Mutating a minibinder against a universal stress protein

The target is a universal stress protein from Catenulisporales.

Target sequence: MLRSPSVPIPLLRRAPRRTGPAPPPSSALLVVSQTSAAPSPDAVARAVEAADGSPVTVMTVLRIHGSGLGVPHPGLLPTAREREQGRAAIAAAIAALEASGAPAHGEIAITRAEARAIARTARAVGTTTVILDLPGPHGLRHLIEGSLAAQLRRRLRGEAVVVQ

Starting binder: GPDGDDSWEEFEEFIRSLGSPRARRILREVLSNPEVMRELDRVLDEDGDIYTFEDLYRLLEEAYERYLRRRR

Structure prediction before any mutation:
Amino acid sequence: MLRSPSVPIPLLRRAPRRTGPAPPPSSALLVVSQTSAAPSPDAVARAVEAADGSPVTVMTVLRIHGSGLGVPHPGLLPTAREREQGRAAIAAAIAALEASGAPAHGEIAITRAEARAIARTARAVGTTTVILDLPGPHGLRHLIEGSLAAQLRRRLRGEAVVVQ
Amino acid sequence: GPDGDDSWEEFEEFIRSLGSPRARRILREVLSNPEVMRELDRVLDEDGDIYTFEDLYRLLEEAYERYLRRRR
């Protein structure tokens, strides 16, 4: 007879993650785009500096699309391709951080509310600096990042500094 | 399939692995009952941050419990 699962079943097959009941403190949270091939060198430098000897938490966010369908819909949960892209973005960021001398671990959140999930993660690991690395060749990405930063500043209310 | 891996199919396998008739009933209700799906929609908006399939199941469970409370 099964009880509550004691082993997490990841939505992403190979996402880097820490094990154990409580994550260690992490002064820096680096948020990367799920499609990022590599984090910007400036974002890596800021994350290493903000971490100040603690591990960096790297995070990406995948969206919950479509609602009210009554049956599973391809857009409601991320596809396997979207999950693989998120894992790859996390792995690339971890590699860049480790090459710069900072230990790192990854987190992937699936949500309709990016700022809420990022703030939740920041609080869970005790982050004092959130670095947003959301570069985009697609026109409106700088506006989207600005709106996200404003939402995060509201939610964190000075508990952490948000760097763009 | 390579172009259409379905997170819902993986989640259904997770639910089956629990061996819980209650978990299977909750999934069925969420997928077939519009009132339960509406509660899930509200729960997702309010606090739907998912890191694992266990998180998703807890959200479905909350939605179902809200539905039951409204029917009283």

All structures and binding outcomes here are computed predictions, and none has been measured.

1. Ile50Phe changes a binder loop residue that lies against the target's strand residue Ile110 and hydrogen-bonds to it, backbone to backbone. Is predicted binding up, down or flat? Up. Phe50 keeps these contacts and also reaches target Ile64 as the binder resettles. The larger ring probably covers this hydrophobic patch better, and the variant becomes the running best.

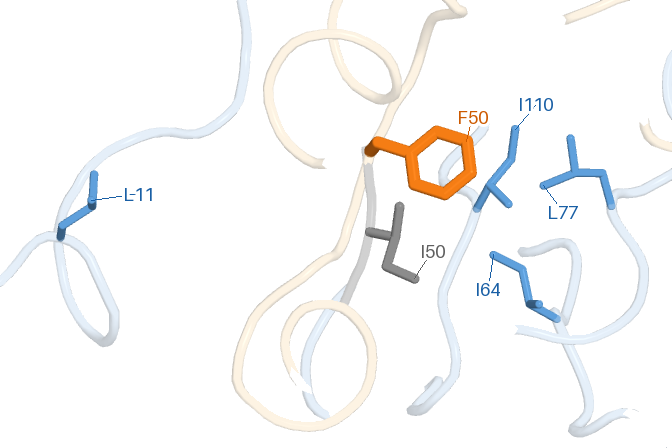
Ile50Phe near target Ile64 and Ile110, with the old side chain gray, the new one orange and target residues blue. In every panel, a dashed line is a polar contact in that particular model; the text counts only contacts that most of the models share.

2. Pro34Phe replaces a residue in the binder's third helix that has no lasting target contact. What does it do to predicted affinity? It reduces it. Phe34 and binder Met37 meet target Pro72, but binder Arg38 loses that residue, and binder Asp41 leaves target His73 and Pro74. The ring may simply displace useful contacts.

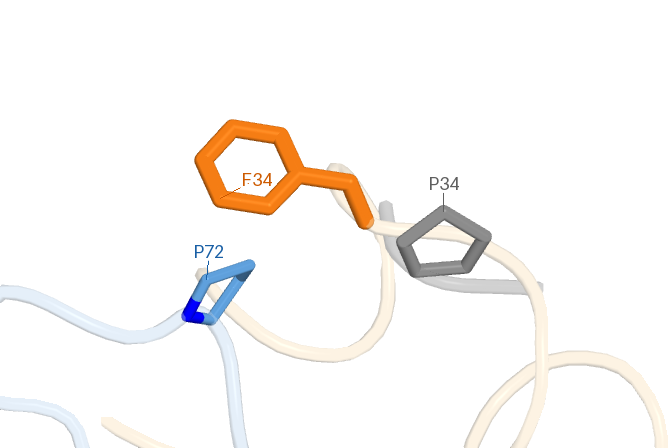
Pro34Phe beside target Pro72.

3. Asp49Asn, Phe50Val, Phe53Glu and Glu54Arg come together. Binder Asp49 forms salt bridges with target Arg116 and Arg120, Phe50 covers target Ile64 and Ile110, Phe53 grazes target Arg83, and Glu54 rests on target Thr19. What happens to the modelled strength of the complex? It weakens greatly, and no reliable bound arrangement emerges. Losing both charge pairing and hydrophobic bulk is a plausible cause, though no single mutation can be blamed.

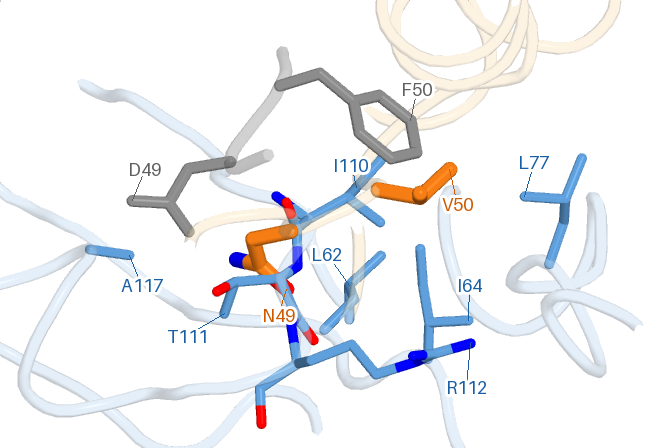
Asp49Asn and Phe50Val laid onto the earlier pose, near target Ile64, Ile110 and Thr111.

4. Leu44Ile alters a third-helix residue that touches target Ile64, Pro74 and Arg112 and bonds to Arg116 through its backbone. What verdict would you give it? Unfavourable, as predicted binding goes down. Ile44 keeps everything except Pro74. Isoleucine branches closer to the backbone, a shape that may suit this spot less well.

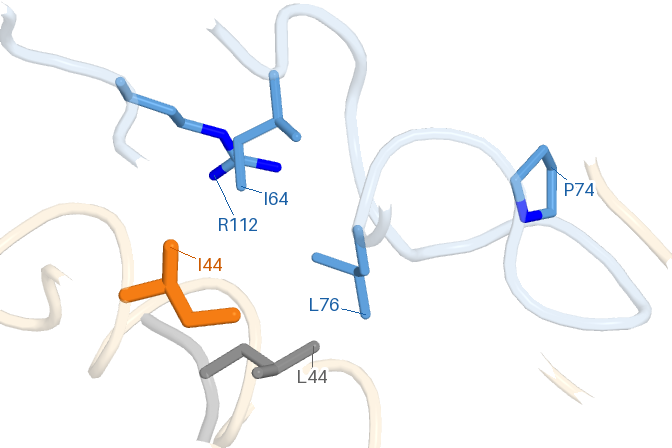
Leu44Ile among target Ile64, Pro74 and Arg112.

5. Asp45Asn neutralizes a binder residue that has a salt bridge to target Arg112 and a backbone hydrogen bond to target Arg116. Does it impair predicted binding? No, binding is about the same. Asn45 hydrogen-bonds to Arg112 and retains the backbone bond, so a neutral polar group seems sufficient. The running best still keeps Asp45.

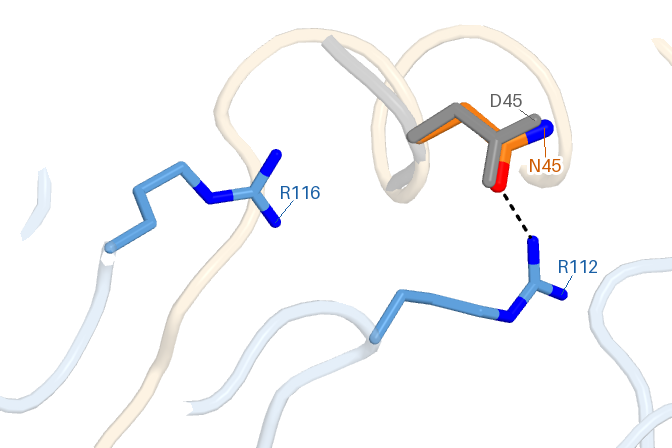
Asp45Asn with target Arg112 and Arg116.

6. Phe53Trp enlarges a fourth-helix ring that only brushes target Arg83. Does computed binding rise, fall or hold? It roughly holds. Trp53 reaches target Leu77, while the binder moves and its Ser7 and Trp8 trade partners along that target loop. Gains and losses may cancel, and Phe53 stays.

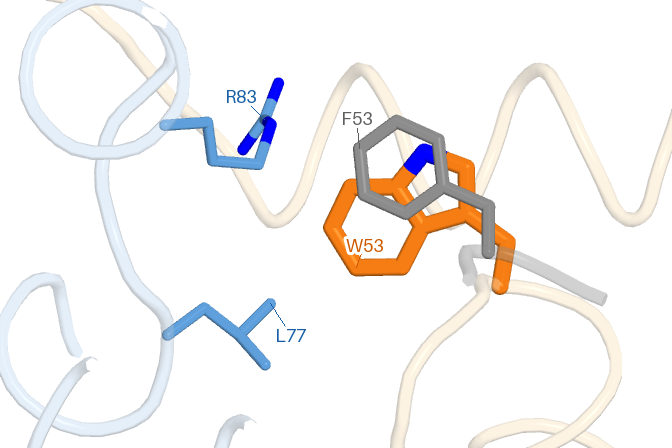
Phe53Trp near target Leu77 and Arg83.

7. Asp49Asn now comes alone, at the binder loop residue that hydrogen-bonds to target Thr111 and pairs with target Arg116 and Arg120. What does it do to expected affinity? It reduces it sharply. Asn49 keeps the Thr111 bond and touches target Ala117, but loses the arginines as the binder repositions. Since the side chains are nearly the same shape, the negative charge probably matters here, unlike at position 45. This loss could account for much of trial 3.

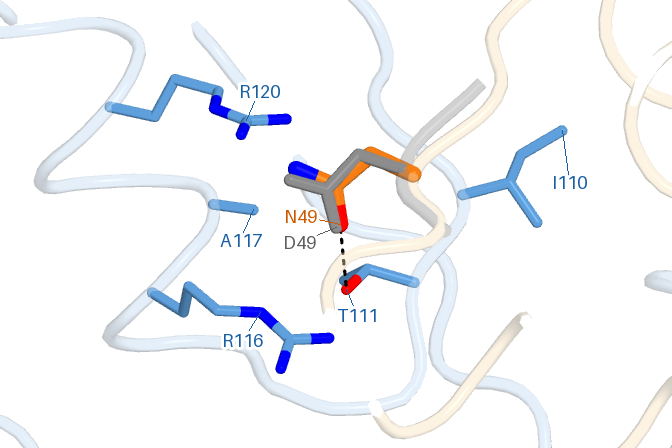
Asp49Asn, with the old binder laid onto the new pose, near target Thr111, Arg116 and Arg120.

8. Leu59Phe changes a fourth-helix residue in marginal contact with target Arg17. What does it do to the modelled complex? It weakens it. Phe59 finds target Ala15 and Pro16, but the binder shifts, and its Ser7 loses target Leu77 while its Trp8 loses a bond to target Gly75. Extra bulk here may pull the binder from a better seat.

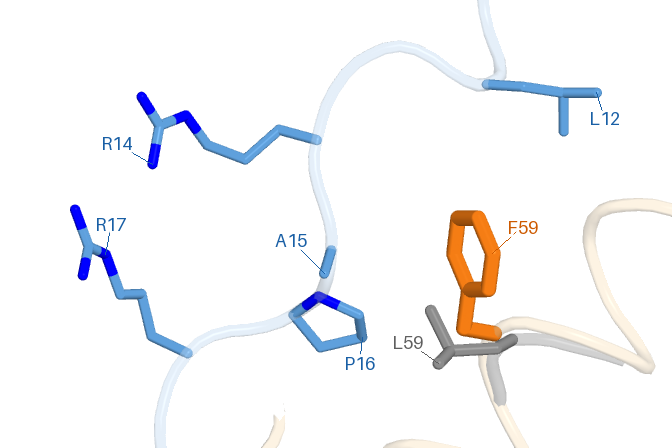
Leu59Phe beside target Ala15, Pro16 and Arg17.

9. Leu44Trp, Asp55Glu, Leu59Lys and Arg66Glu are combined. Binder Leu44 sits among target Ile64, Pro74 and Arg112, Asp55 hydrogen-bonds to target Thr19, Leu59 skims target Arg17, and Arg66 has no regular partner. What is your verdict? Very unfavourable: predicted binding plunges, with no dependable placement of the binder. Tryptophan may crowd position 44, and lysine may be repelled by Arg17, but neither is tested alone.

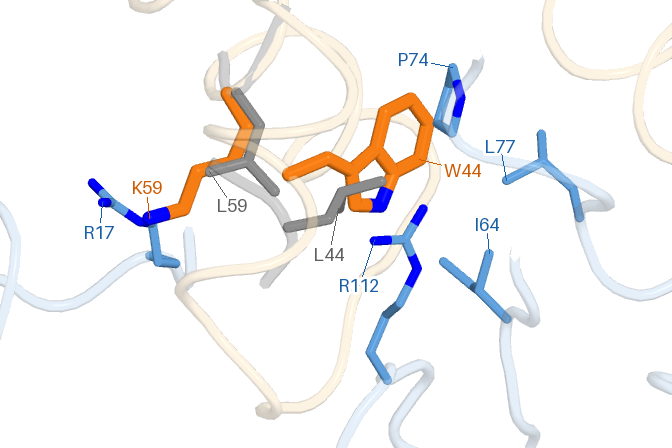
Leu44Trp and Leu59Lys laid onto the earlier pose, near target Arg17, Ile64, Pro74 and Arg112.

10. Trp8Tyr shrinks a first-helix ring that touches target Pro74 and Leu77 and hydrogen-bonds to the backbone of target Gly75. Is predicted binding impaired? Yes. In a shifted complex, Tyr8 touches target Pro72 and Leu77 instead. Trp8 gave up Pro74 and Gly75 in trial 6 without a net cost, so its broader hydrophobic surface may be what counts.

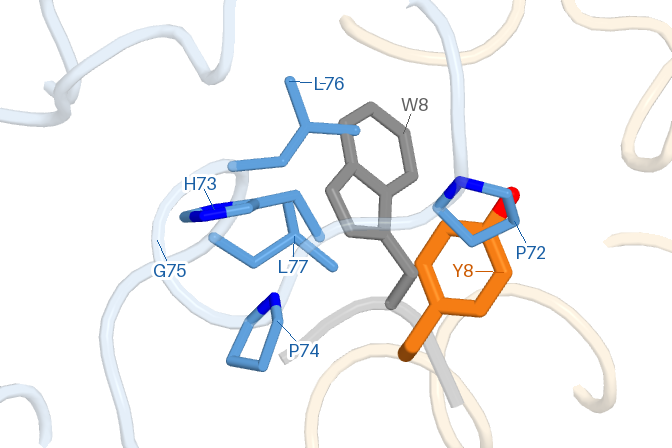
Trp8Tyr along the target stretch from Pro72 to Leu77.

11. Met37Ile, Tyr51Trp, Phe53Tyr and Asp55Asn arrive together. Binder Met37 touches target Pro74, and Phe53 is just within reach of target Arg83. Binder Tyr51 lies over target Glu107 and Ala109 and hydrogen-bonds to Arg18 and Thr121, while Asp55 bonds to target Thr19. Is predicted binding up, down or flat? Far down. The binder moves, Ile37 meets target Gly70 to Pro72, and Tyr53 adds nothing. Trp51 touches target Ala109 and Arg120 without the former hydrogen bonds, and Asn55 disengages. These polar losses are plausible causes, though the mutations cannot be separated.

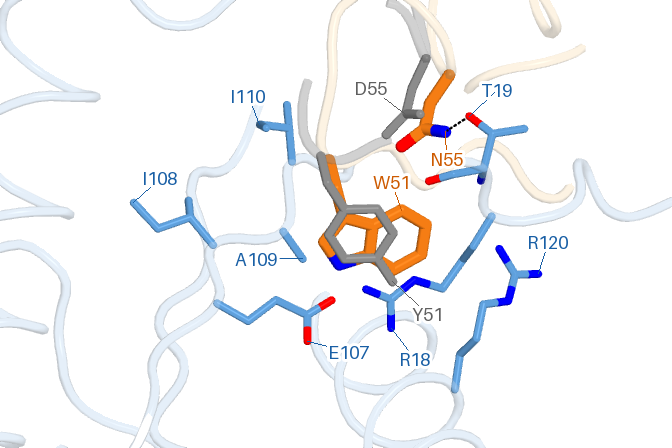
Tyr51Trp and Asp55Asn near target Arg18, Thr19, Ala109 and Arg120.

12. Gly4Leu, Arg38Leu, Gly48Glu and Asp49Trp form the next trial. Binder Gly4 has no settled contact, Arg38 leans on target Pro72, Gly48 grazes target Ile110 and Arg116, and Asp49 bridges target Arg116 and Arg120. What happens to computed affinity? It drops steeply, and the binder cannot be placed with confidence. Removing the charge at position 49 could be enough, judging by trial 7, though the other mutations may contribute.

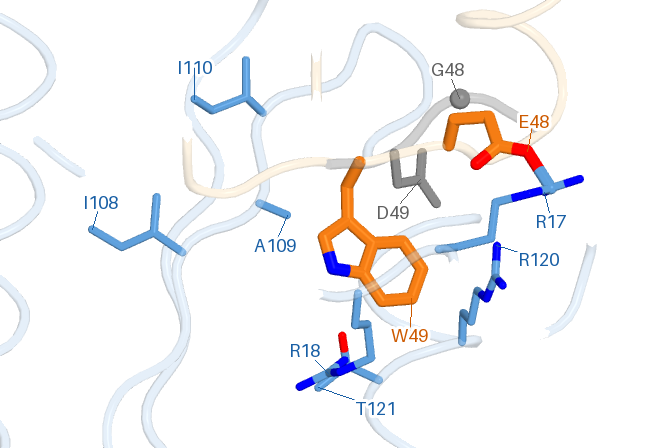
Asp49Trp and Gly48Glu near target Ile110, Arg120 and Thr121.

13. Asp55Pro replaces the fourth-helix residue that hydrogen-bonds to both the backbone and side chain of target Thr19. What does it do to the predicted strength of the complex? It weakens it severely, leaving no trustworthy bound structure. Proline's side chain cannot make those bonds, and its ring may also distort the helix.

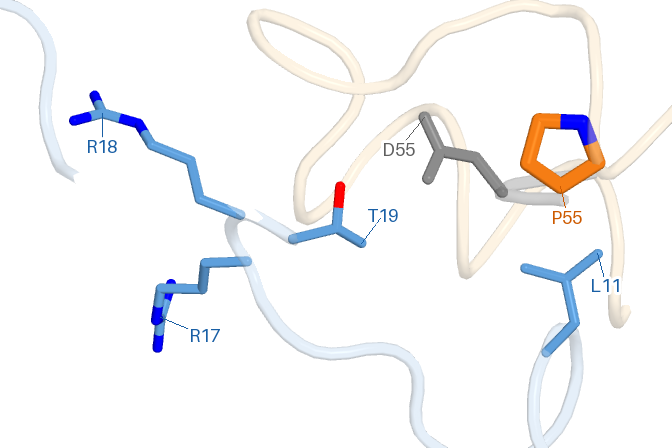
Asp55Pro near target Arg17, Arg18 and Thr19.

14. Phe11His alters a first-helix ring that rests against target Leu77. How would you judge it? Very unfavourable, with predicted binding falling a long way. The binder slides, and His11 makes only faint contact with target His73, Leu76 and Leu77. A smaller, more polar ring is probably a poor partner for leucine.

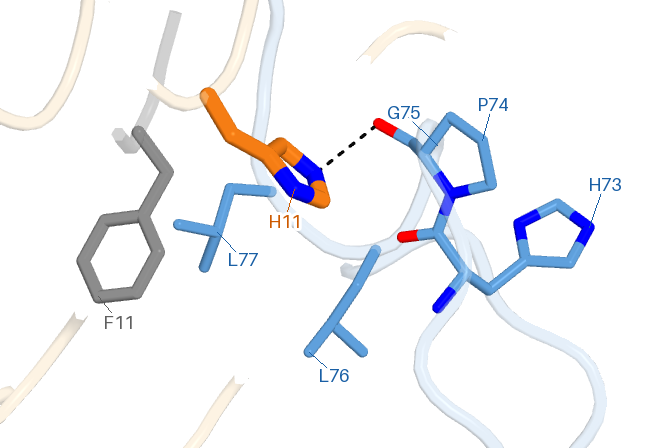
Phe11His, with the old binder laid onto the new pose, near target His73, Leu76 and Leu77.

15. Leu56Phe changes a fourth-helix residue that also touches target Leu77. Does it impair predicted binding? No, it improves it, and the variant becomes the running best. Phe56 keeps the same partner. Binder Ser7 switches its hydrogen bonds to target Pro78 and Arg83, and binder Trp8 picks up target Leu76, but the same rearrangement brought no net gain in trial 6. A snugger fit around Leu77 is therefore the likelier reason.

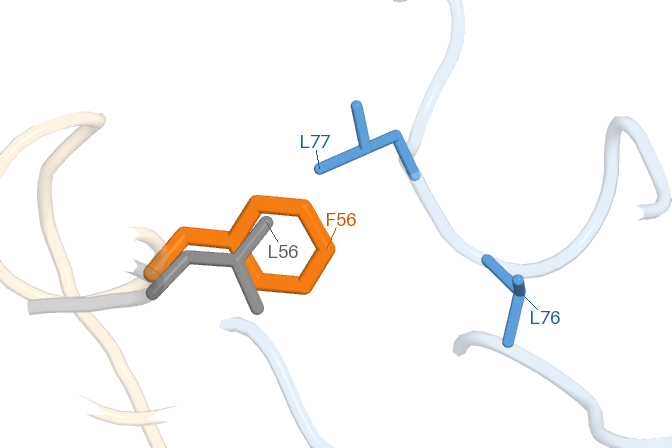
Leu56Phe beside target Leu76 and Leu77.

16. Asp5Asn, Ser32Thr, Val43Ile and Glu46Gln are made at once. Binder Asp5 brushes target Thr79, Ala80 and Arg81, Ser32 and Val43 have no stable partners, and Glu46 bonds to target Arg116 through its backbone. Does modelled binding rise, fall or hold? It rises, and all four mutations join the running best. Asn5 hydrogen-bonds to the backbone of target Pro74 and Leu77, as its amide can donate bonds that aspartate cannot. Binder Pro2 and Asp6 gain contacts nearby, while the other mutated positions add none. This suggests a better-anchored N-terminus, although the credit belongs to the set.

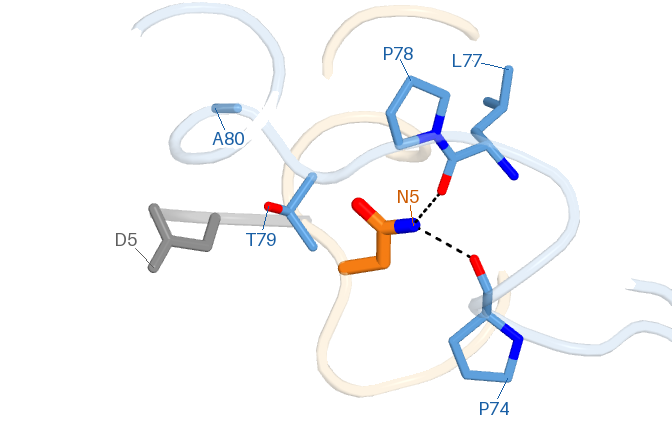
Asp5Asn, with the old binder laid onto the new pose, near target Pro74, Leu77 and Thr79.

17. Pro34Thr, Asp41Ser, Phe56Ile and Leu59Tyr come together. Binder Pro34 and Leu59 lightly touch target Gly70 and Arg17 respectively, Asp41 forms a salt bridge with target Arg112, and Phe56 meets target Leu77. What do they do to predicted affinity? They reduce it greatly. Ser41 hydrogen-bonds to Arg112 without the charge, Ile56 still touches Leu77, Tyr59 reaches target Ala15, and Thr34 has no partner. Binder Pro2 and Asn5 also lose target Pro74. Trials 8 and 15 cast suspicion on positions 59 and 56, but the lost salt bridge may matter too.

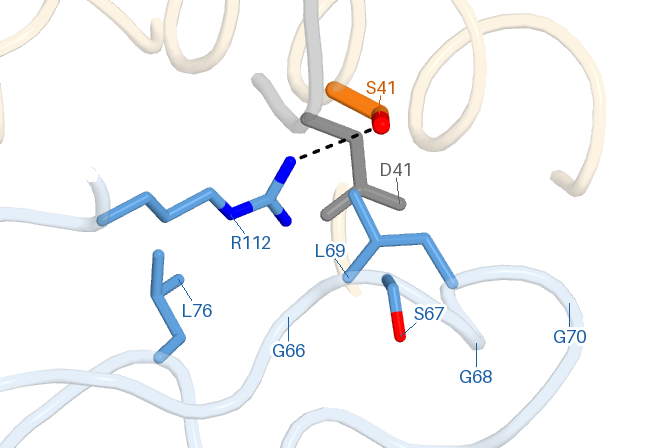
Asp41Ser near target Leu69 and Arg112.

18. Arg69Gln neutralizes a residue near the binder's C-terminus with no persistent target contact. What does it do to the modelled complex? Nothing notable. Gln69 is equally unengaged, which probably explains the result, and the running best keeps Arg69.

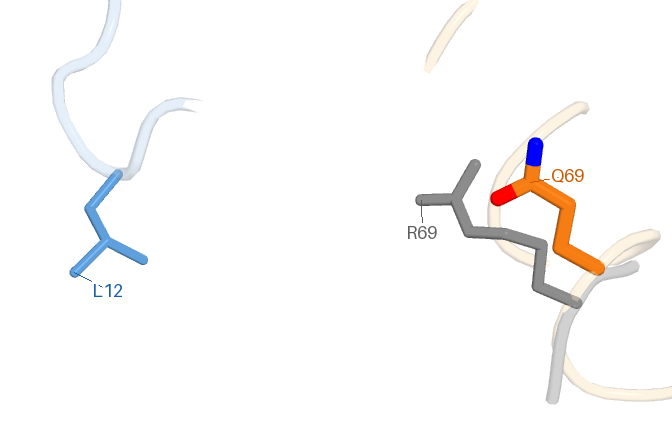
Arg69Gln with target Leu12.

The best design overall comes from trial 16 and carries Asp5Asn, Ser32Thr, Val43Ile, Glu46Gln, Ile50Phe and Leu56Phe. It is predicted to bind far better than the starting binder, with a confidently modelled interface.

Final binder: GPDGNDSWEEFEEFIRSLGSPRARRILREVLTNPEVMRELDRILDQDGDFYTFEDFYRLLEEAYERYLRRRR

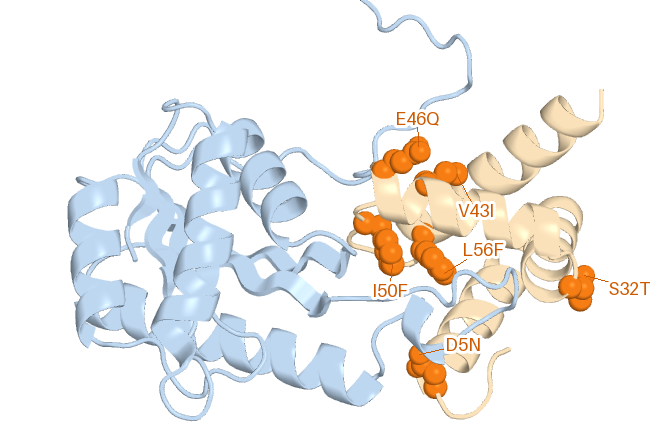
The final complex, with the target pale blue, the binder pale orange and side chains that differ from the start as orange spheres.

The predictions favor large hydrophobic rings around target Leu77, supplied by binder Trp8, Phe11 and Phe56, with Phe50 extending the cover to target Ile64 and Ile110. They also favor a negative charge at binder position 49, between target Arg116 and Arg120, and leucine over isoleucine at position 44. Binder position 45 needs less, since a neutral amide serves about as well against target Arg112.

Hydrogen bonds from binder Asn5 to the target's loop backbone, Tyr51 to target Arg18 and Asp55 to target Thr19 look worth keeping, although that evidence comes mostly from combined mutations. The predictions argue against neutralizing binder Asp49, putting proline at 55, using smaller or more polar rings at 8 and 11, and adding phenylalanine at the peripheral positions 34 and 59.